# Side-chain replacements in a minibinder against a Paenibacillus HPr protein

The starting design was a 65-residue minibinder that lay with two helices against an HPr family phosphocarrier protein from an unclassified Paenibacillus.

Target: MITIQLKVKSRLHARLCVIISKRAETYLSRMHLSYDGKIAELRSTISLMLLGVQEGSKVQLDVQGADEVLAVAEMQQLLEGLTDEGFGG

Starting design: SLREEIDRILDKIYEKIEEVREKGKLSKRKKRKIDEIYYILTMNDELSREEVEKLIEKIKAILAQ

Structure prediction before any mutation:
């Protein structure tokens, strides 16, 4: 299992949560995002939304599975790079 | 635009979803159903206004169960 801390630039509203969950489905690993004492599976859009991640928040990503090294690298790049269509904030 | 309206409506529905969760009425089955609808609303760019409204009402109905 690989655990990392990362910073999310934008609030995780519905569209971004769908992007995250759809990308997460392409990997074999189980993945969880932790924020403010809450935990969400990356494959669940609604669970991600319920975390309430705000602009510029630090979150913890946990990745466990056969492809965990690839999955953590790709998901970190996605999560840190997400923006709301050019609106920083 | 219709995309902007969808995003706005989904943000407001978030408040209702959180309310249902706090009451202990947001089952795993309800979450899975709503996830599927959220996926359609955000990923399908060819939805008509009528189709969007129908999907929104479906989310509301699931939350009211």
């Amino acid at each position: 299992m690989i655990t990392i801390q990362l910073k999310v630039k934008s609030r995780l509203h519905a569209r971004l949560c769908v992007i995250i969950s759809k990308r997460a489905e392409t990997y074999l690993s189980r993945m969880h995002l932790s924020y403010d004492g809450k935990i969400a599976e990356l494959r669940s859009t609604i669970s991600l939304m319920l975390l309430g991640v705000q602009e510029g928040s630090k979150v913890q990503l946990d990745v466990q599975g056969a492809d965990e090294v690839l999955a953590v690298a790709e998901m970190q790049q996605l999560l840190e790079g997400l923006t709301d269509e050019g609106f920083g904030g | 635009s219709l995309r902007e309206e969808i995003d706005r409506i989904l943000d407001k529905i978030y408040e209702k979803i959180e309310e249902v969760r706090e009451k202990g009425k947001l089952s795993k089955r309800k979450k899975r159903k709503i996830d599927e609808i959220y996926y359609i609303l955000t990923m399908n760019d060819e939805l008509s206004r009528e189709e969007v409204e129908k999907l929104i009402e479906k989310i509301k109905a699931i939350l009211a169960q």

On the binder's first helix, Asp7 and Asp11 formed salt bridges with target Arg15 and Arg11, while Tyr14 rested on target Met49 and Leu50. Its second helix met target Ile46 through Lys31, Ile34, Asp35 and Tyr38, then continued toward target Val18 and Lys22.

All structures and effects on binding reported here came from computation, not experiment. Each step altered the binder and was compared with the incumbent, the best design up to that point.

## 1. D11K and I34H

Together, D11K and I34H gave a predicted loss, with no reliable placement on the target. Lysine put a positive charge where Asp11 had paired with target Arg11, and histidine brought a polar ring to the hydrophobic contact with target Ile46. Either could have been responsible.

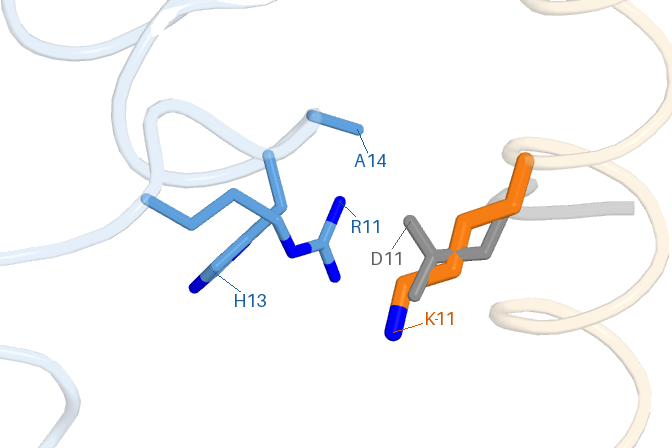
D11K, laid onto the earlier pose near target Arg11, His13 and Ala14, with the old side chain gray, the new one orange and target residues blue. Dashes in these pictures mark polar contacts in a single prediction; the text goes by what most predictions agree on, which may be fewer bonds.

## 2. I34V and M43G

The variant carrying I34V and M43G came out behind in the prediction, and its position was uncertain. Binder Ile34 had touched target Ile46, and Met43 target Val18. Both replacements removed nonpolar surface, but their effects were not separated.

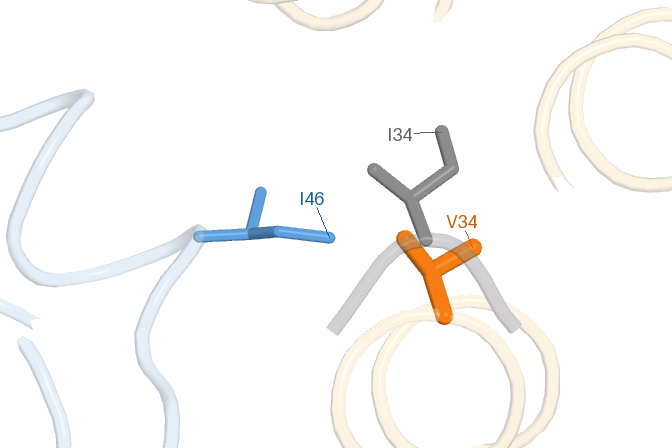
I34V beside target Ile46.

## 3. D7F and E18A

D7F with E18A left predicted affinity about level. Phenylalanine exchanged the salt bridge to target Arg15 for packing against it, while Ala18 only grazed target Leu50, as glutamate had. The bridge appeared replaceable, and the starting design remained the incumbent.

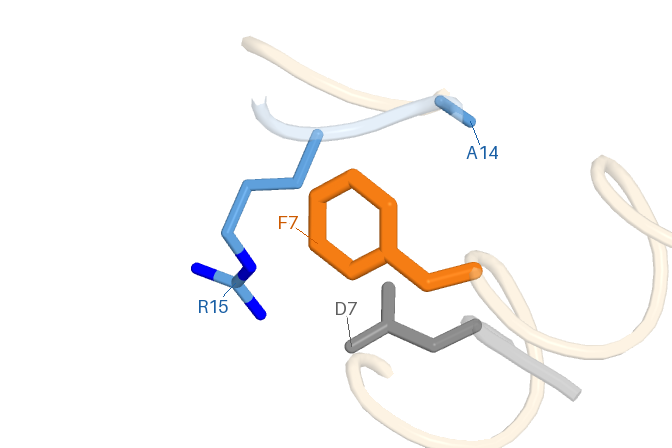
D7F with target Ala14 and Arg15.

## 4. Y39K

With Y39K, the binder was predicted to bind more weakly and could not be placed reliably. Tyr39, on the second helix, had leaned against target Lys22. Losing the ring's broad surface may have mattered in this background.

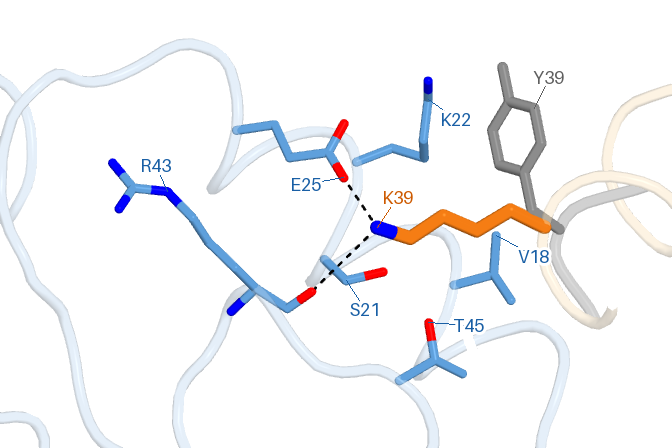
Y39K among target Val18, Lys22, Glu25 and their neighbours.

## 5. D35H

D35H was inferior by the score and left the docking uncertain. Asp35 had hydrogen-bonded to the backbone of target Thr45 and Ile46. A small carboxylate is well suited to accepting bonds from backbone amides, a role the bulkier histidine probably could not fill.

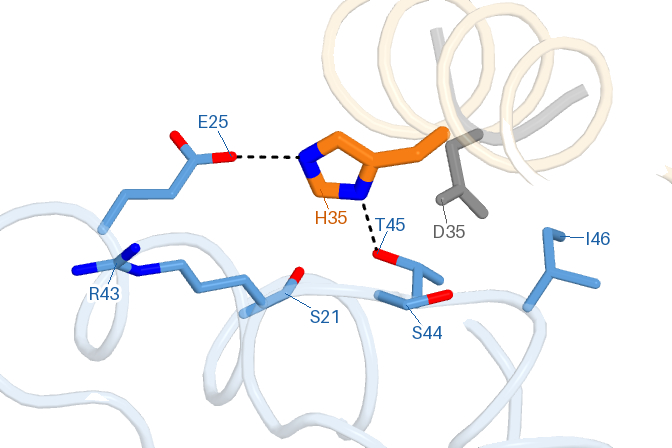
D35H near target Ser44, Thr45 and Ile46.

## 6. L26R

Predicted affinity was lower after L26R, and no dependable arrangement emerged. Leu26, in a binder loop, had only brushed target Ile46 and Leu50. A charge may have been unwelcome beside that hydrophobic patch, or may have unsettled the binder's own fold.

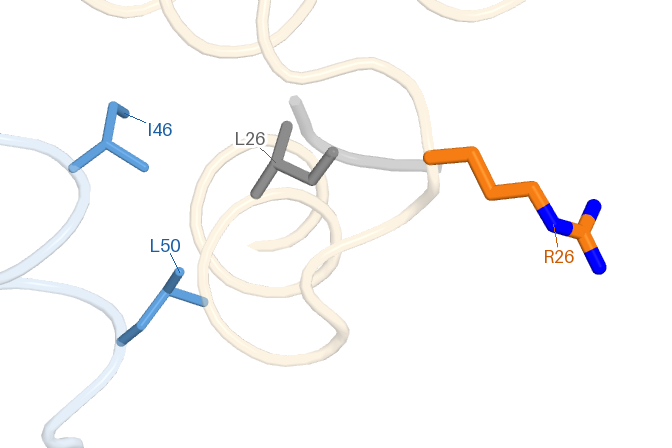
L26R, laid onto the earlier pose near target Ile46 and Leu50.

## 7. L10G and T42I

Combining L10G and T42I produced a predicted loss and an unreliable model of the complex. Binder Leu10 had contacted target Ala14, and Thr42 target Arg15 and Val18. Glycine removed a side chain and tends to weaken helices, while isoleucine added nonpolar bulk. This step alone could not apportion the effect.

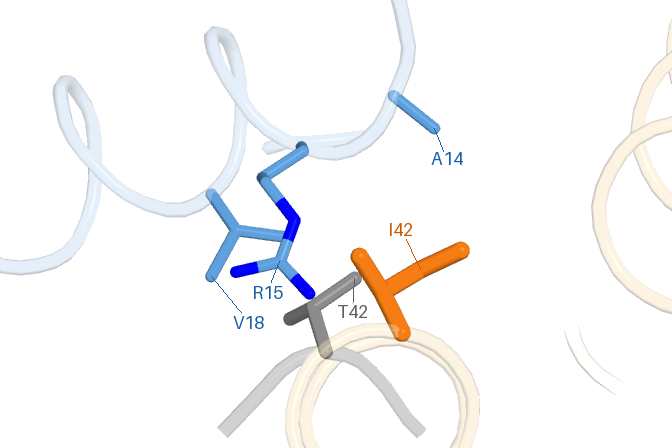
T42I with target Ala14, Arg15 and Val18.

## 8. D7P

D7P made little difference to the prediction and was not kept. Proline had no lasting target contact, and the salt bridges to target Arg15 and Arg11 both disappeared, while binder Lys31 gained a hydrogen bond to target Ser47. The bridges again seemed dispensable.

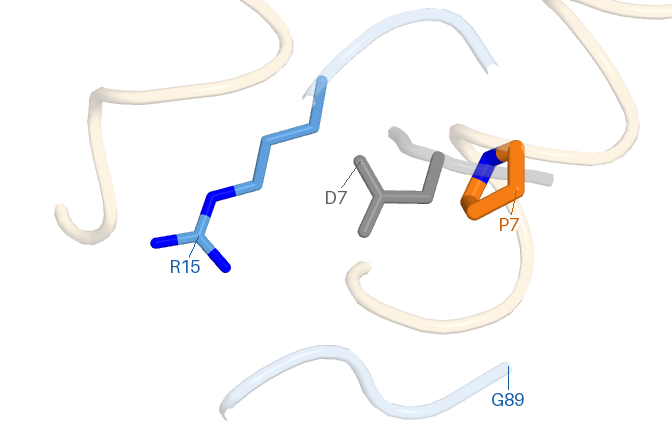
D7P with target Arg15 and Gly89.

## 9. D11N

The prediction was essentially unchanged by D11N, so the incumbent stood. Neutral asparagine gave up the salt bridge to target Arg11 and just reached target Met49. Simply losing this bridge was therefore unlikely to explain step 1.

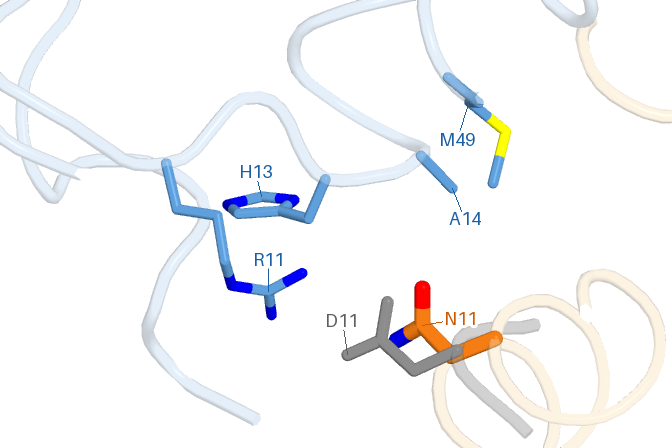
D11N near target Arg11, His13, Ala14 and Met49.

## 10. T42I

On its own, T42I gave a predicted gain and became the incumbent. Isoleucine kept threonine's contacts with target Arg15 and Val18 and added Ala14, suggesting that this site preferred a larger nonpolar group. Binder Tyr14 and Lys31 gained hydrogen bonds to the target's Met49 backbone and Ser47, respectively, while both first-helix salt bridges lapsed. In hindsight, L10G was the likelier cause of the loss in step 7.

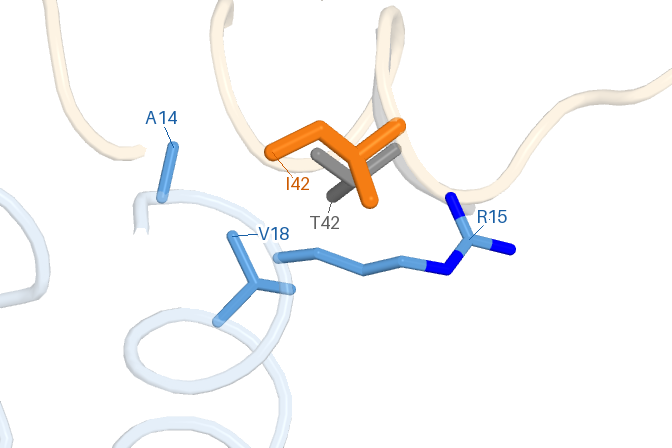
T42I against target Ala14, Arg15 and Val18.

## 11. Y39K

Made on the new incumbent, Y39K came out roughly even in the prediction and was not adopted. Lysine retained tyrosine's contacts with target Val18 and Lys22 and added a salt bridge to target Glu25, but the hydrogen bonds from binder Tyr14 and Lys31 were lost. The contrast with step 4 suggested that Ile42 had made the interface more tolerant.

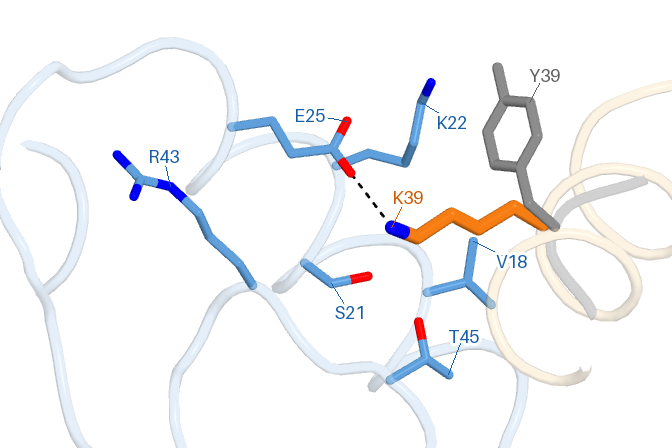
Y39K with target Val18, Lys22, Glu25 and surrounding residues.

## 12. K31I

The K31I variant was predicted to bind far more tightly and took over as incumbent. Lys31, on the second helix, had hydrogen-bonded to target Ser47, whereas isoleucine settled against target Ile46. Covering that hydrophobic side chain was probably worth more than a polar bond from a flexible lysine.

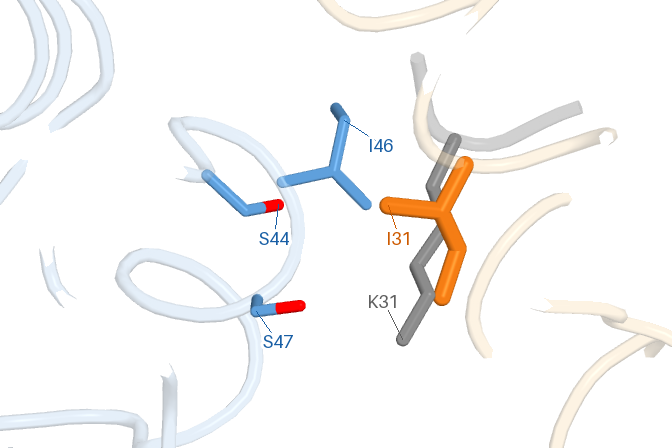
K31I beside target Ser44, Ile46 and Ser47.

## 13. D35E

A large predicted loss followed D35E. Glutamate kept aspartate's hydrogen bonds to target Ser44 and the Thr45 and Ile46 backbone, but no longer nestled against Thr45. Binder Tyr14 lost its bond to the target's Met49 backbone, and the return of both first-helix salt bridges did not compensate. The extra methylene may have shifted a close fit, although the contact changes were modest for so large an effect.

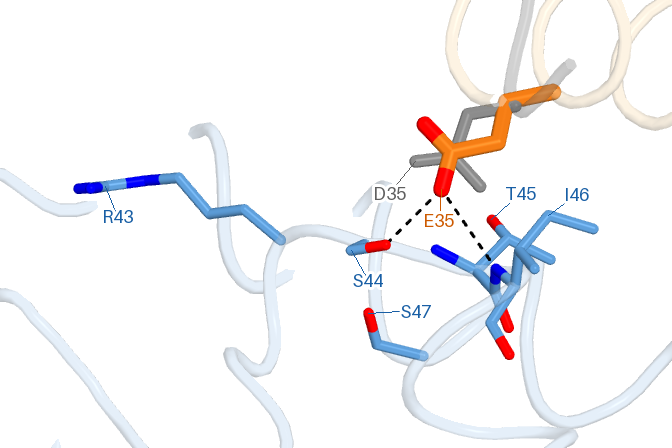
D35E along target residues Arg43 to Ser47.

## 14. E4R and E18K

E4R and E18K together came out ahead in the prediction, and both were carried forward. On the first helix, position 4 had no persistent target contact before or after, and position 18 still only skimmed target Leu50, which binder Ile17 ceased to touch. The contacts did not explain the gain, and neither charge reversal could be credited separately.

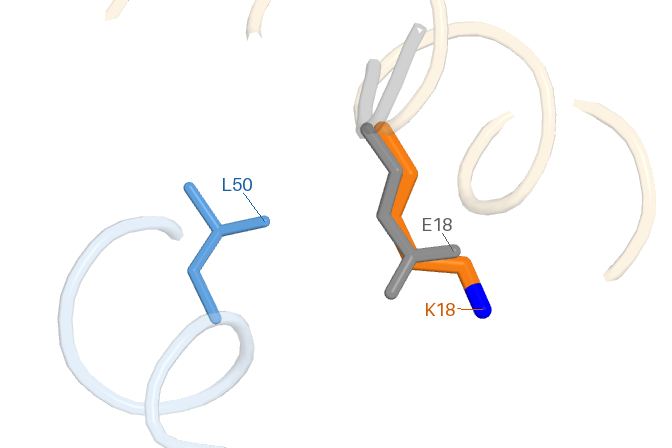
E18K near target Leu50.

## 15. R21N

Predicted affinity held about steady with R21N, and the incumbent stayed. Asparagine preserved the contact with target Leu50 and removed a positive charge from beside target Lys38, while binder Tyr14 gained a hydrogen bond to the Leu50 backbone. Any repulsion between the like charges had apparently cost little.

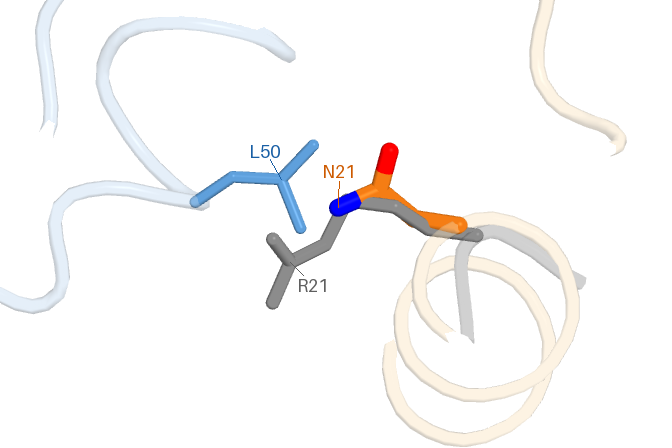
R21N beside target Leu50.

## 16. Y39A

Y39A fell far behind in the prediction. Alanine scarcely reached target Val18 and Lys22, which tyrosine had covered, and binder Ile42 lost a backbone hydrogen bond with target Arg15. Since lysine had been tolerated in step 11, this position seemed to need reach, though not necessarily a ring.

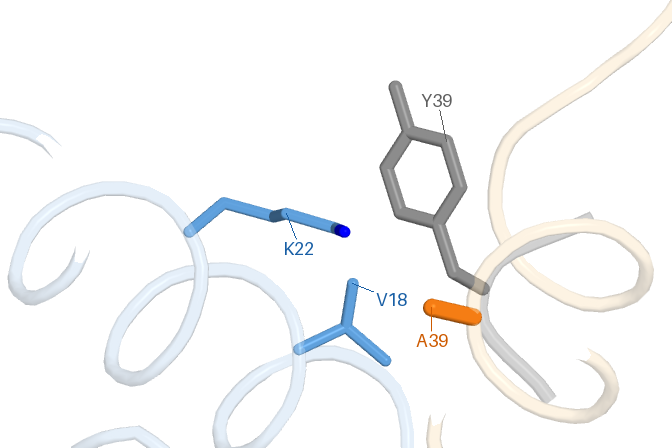
Y39A facing target Val18 and Lys22.

## 17. Y14L

Y14L lowered predicted affinity. Leucine still touched target Met49 and Leu50 but could not make tyrosine's hydrogen bond to the Met49 backbone, and binder Asp35 lost its packing against target Ile46. Nonpolar contact alone appeared to be a poor substitute for the ring and its hydroxyl.

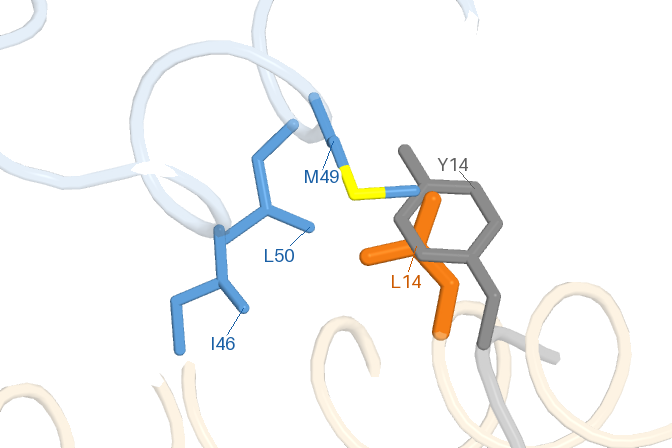
Y14L with target Ile46, Met49 and Leu50.

## 18. R3W and Y14W

The pair R3W and Y14W was inferior by the score. Trp3 lay against target Arg15, removing a close approach of like charges. Trp14 touched target Ile46 as well as Met49 and Leu50, but the hydrogen bond to the Met49 backbone was gone, as was that between binder Ile42 and target Arg15. The result was consistent with a preference for Tyr14, although neither replacement was isolated.

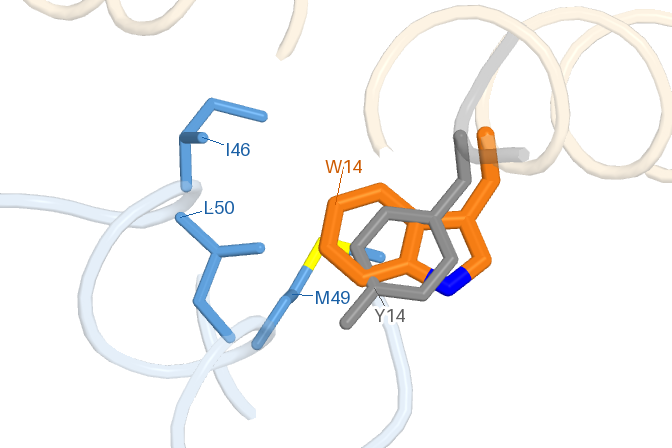
Y14W with target Ile46, Met49 and Leu50.

## 19. R21N and K28P

R21N with K28P brought no appreciable predicted change, and neither was kept. Asn21 again maintained contact with target Leu50, while proline dropped the faint contact between binder Lys28 and target Glu41. Both positions seemed peripheral to the fit.

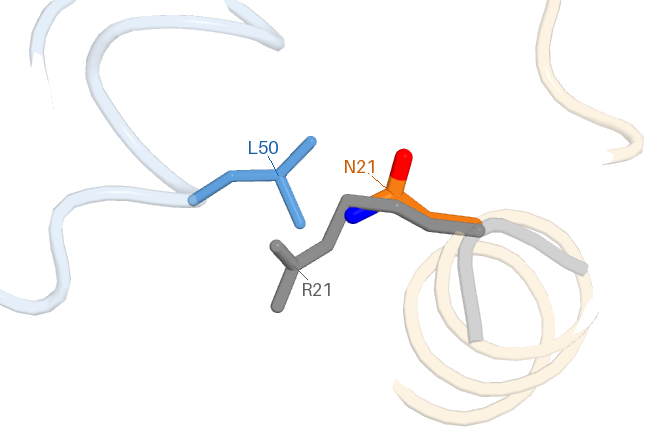
R21N next to target Leu50.

## The best design and what the target favored

The best design was the incumbent from step 14, carrying E4R, E18K, K31I and T42I. Its predicted affinity was far higher than that of the starting design, and its interface was modelled with confidence.

Final design: SLRREIDRILDKIYEKIKEVREKGKLSKRKIRKIDEIYYILIMNDELSREEVEKLIEKIKAILAQ

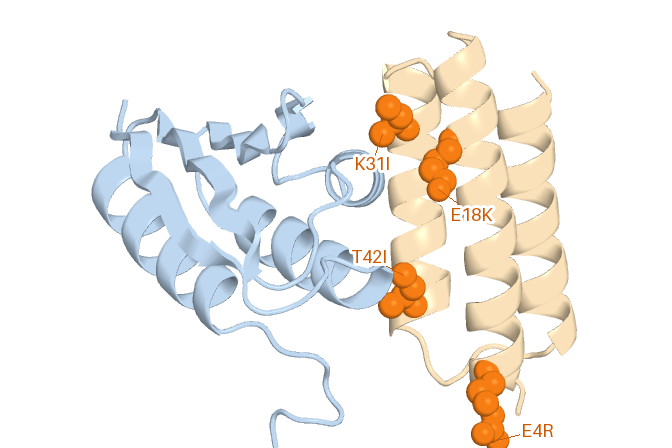
The final complex, with the target pale blue, the binder pale orange and side chains that differ from the start as orange spheres.

The predictions favored nonpolar cover for two target patches. Target Ile46 was surrounded by binder Ile17, Ile31, Ile34 and Tyr38, with isoleucine much preferred to lysine at 31. The patch around target Ala14, Arg15 and Val18 favored isoleucine over threonine at 42, flanked by Met43 and a side chain at 39 long enough to span target Val18 and Lys22, most dependably tyrosine.

The polar contacts that appeared to matter involved the target's backbone. Aspartate was preferred at binder position 35, facing target Thr45 and Ile46, and tyrosine at 14, where it both covered and hydrogen-bonded to target Met49. Salt bridges to target Arg11 and Arg15 were dispensable in the models. The predictions argued against lengthening or enlarging Asp35, truncating Tyr39, removing the hydrogen-bonding ring of Tyr14 or putting arginine at loop position 26, and more tentatively against glycine at 10.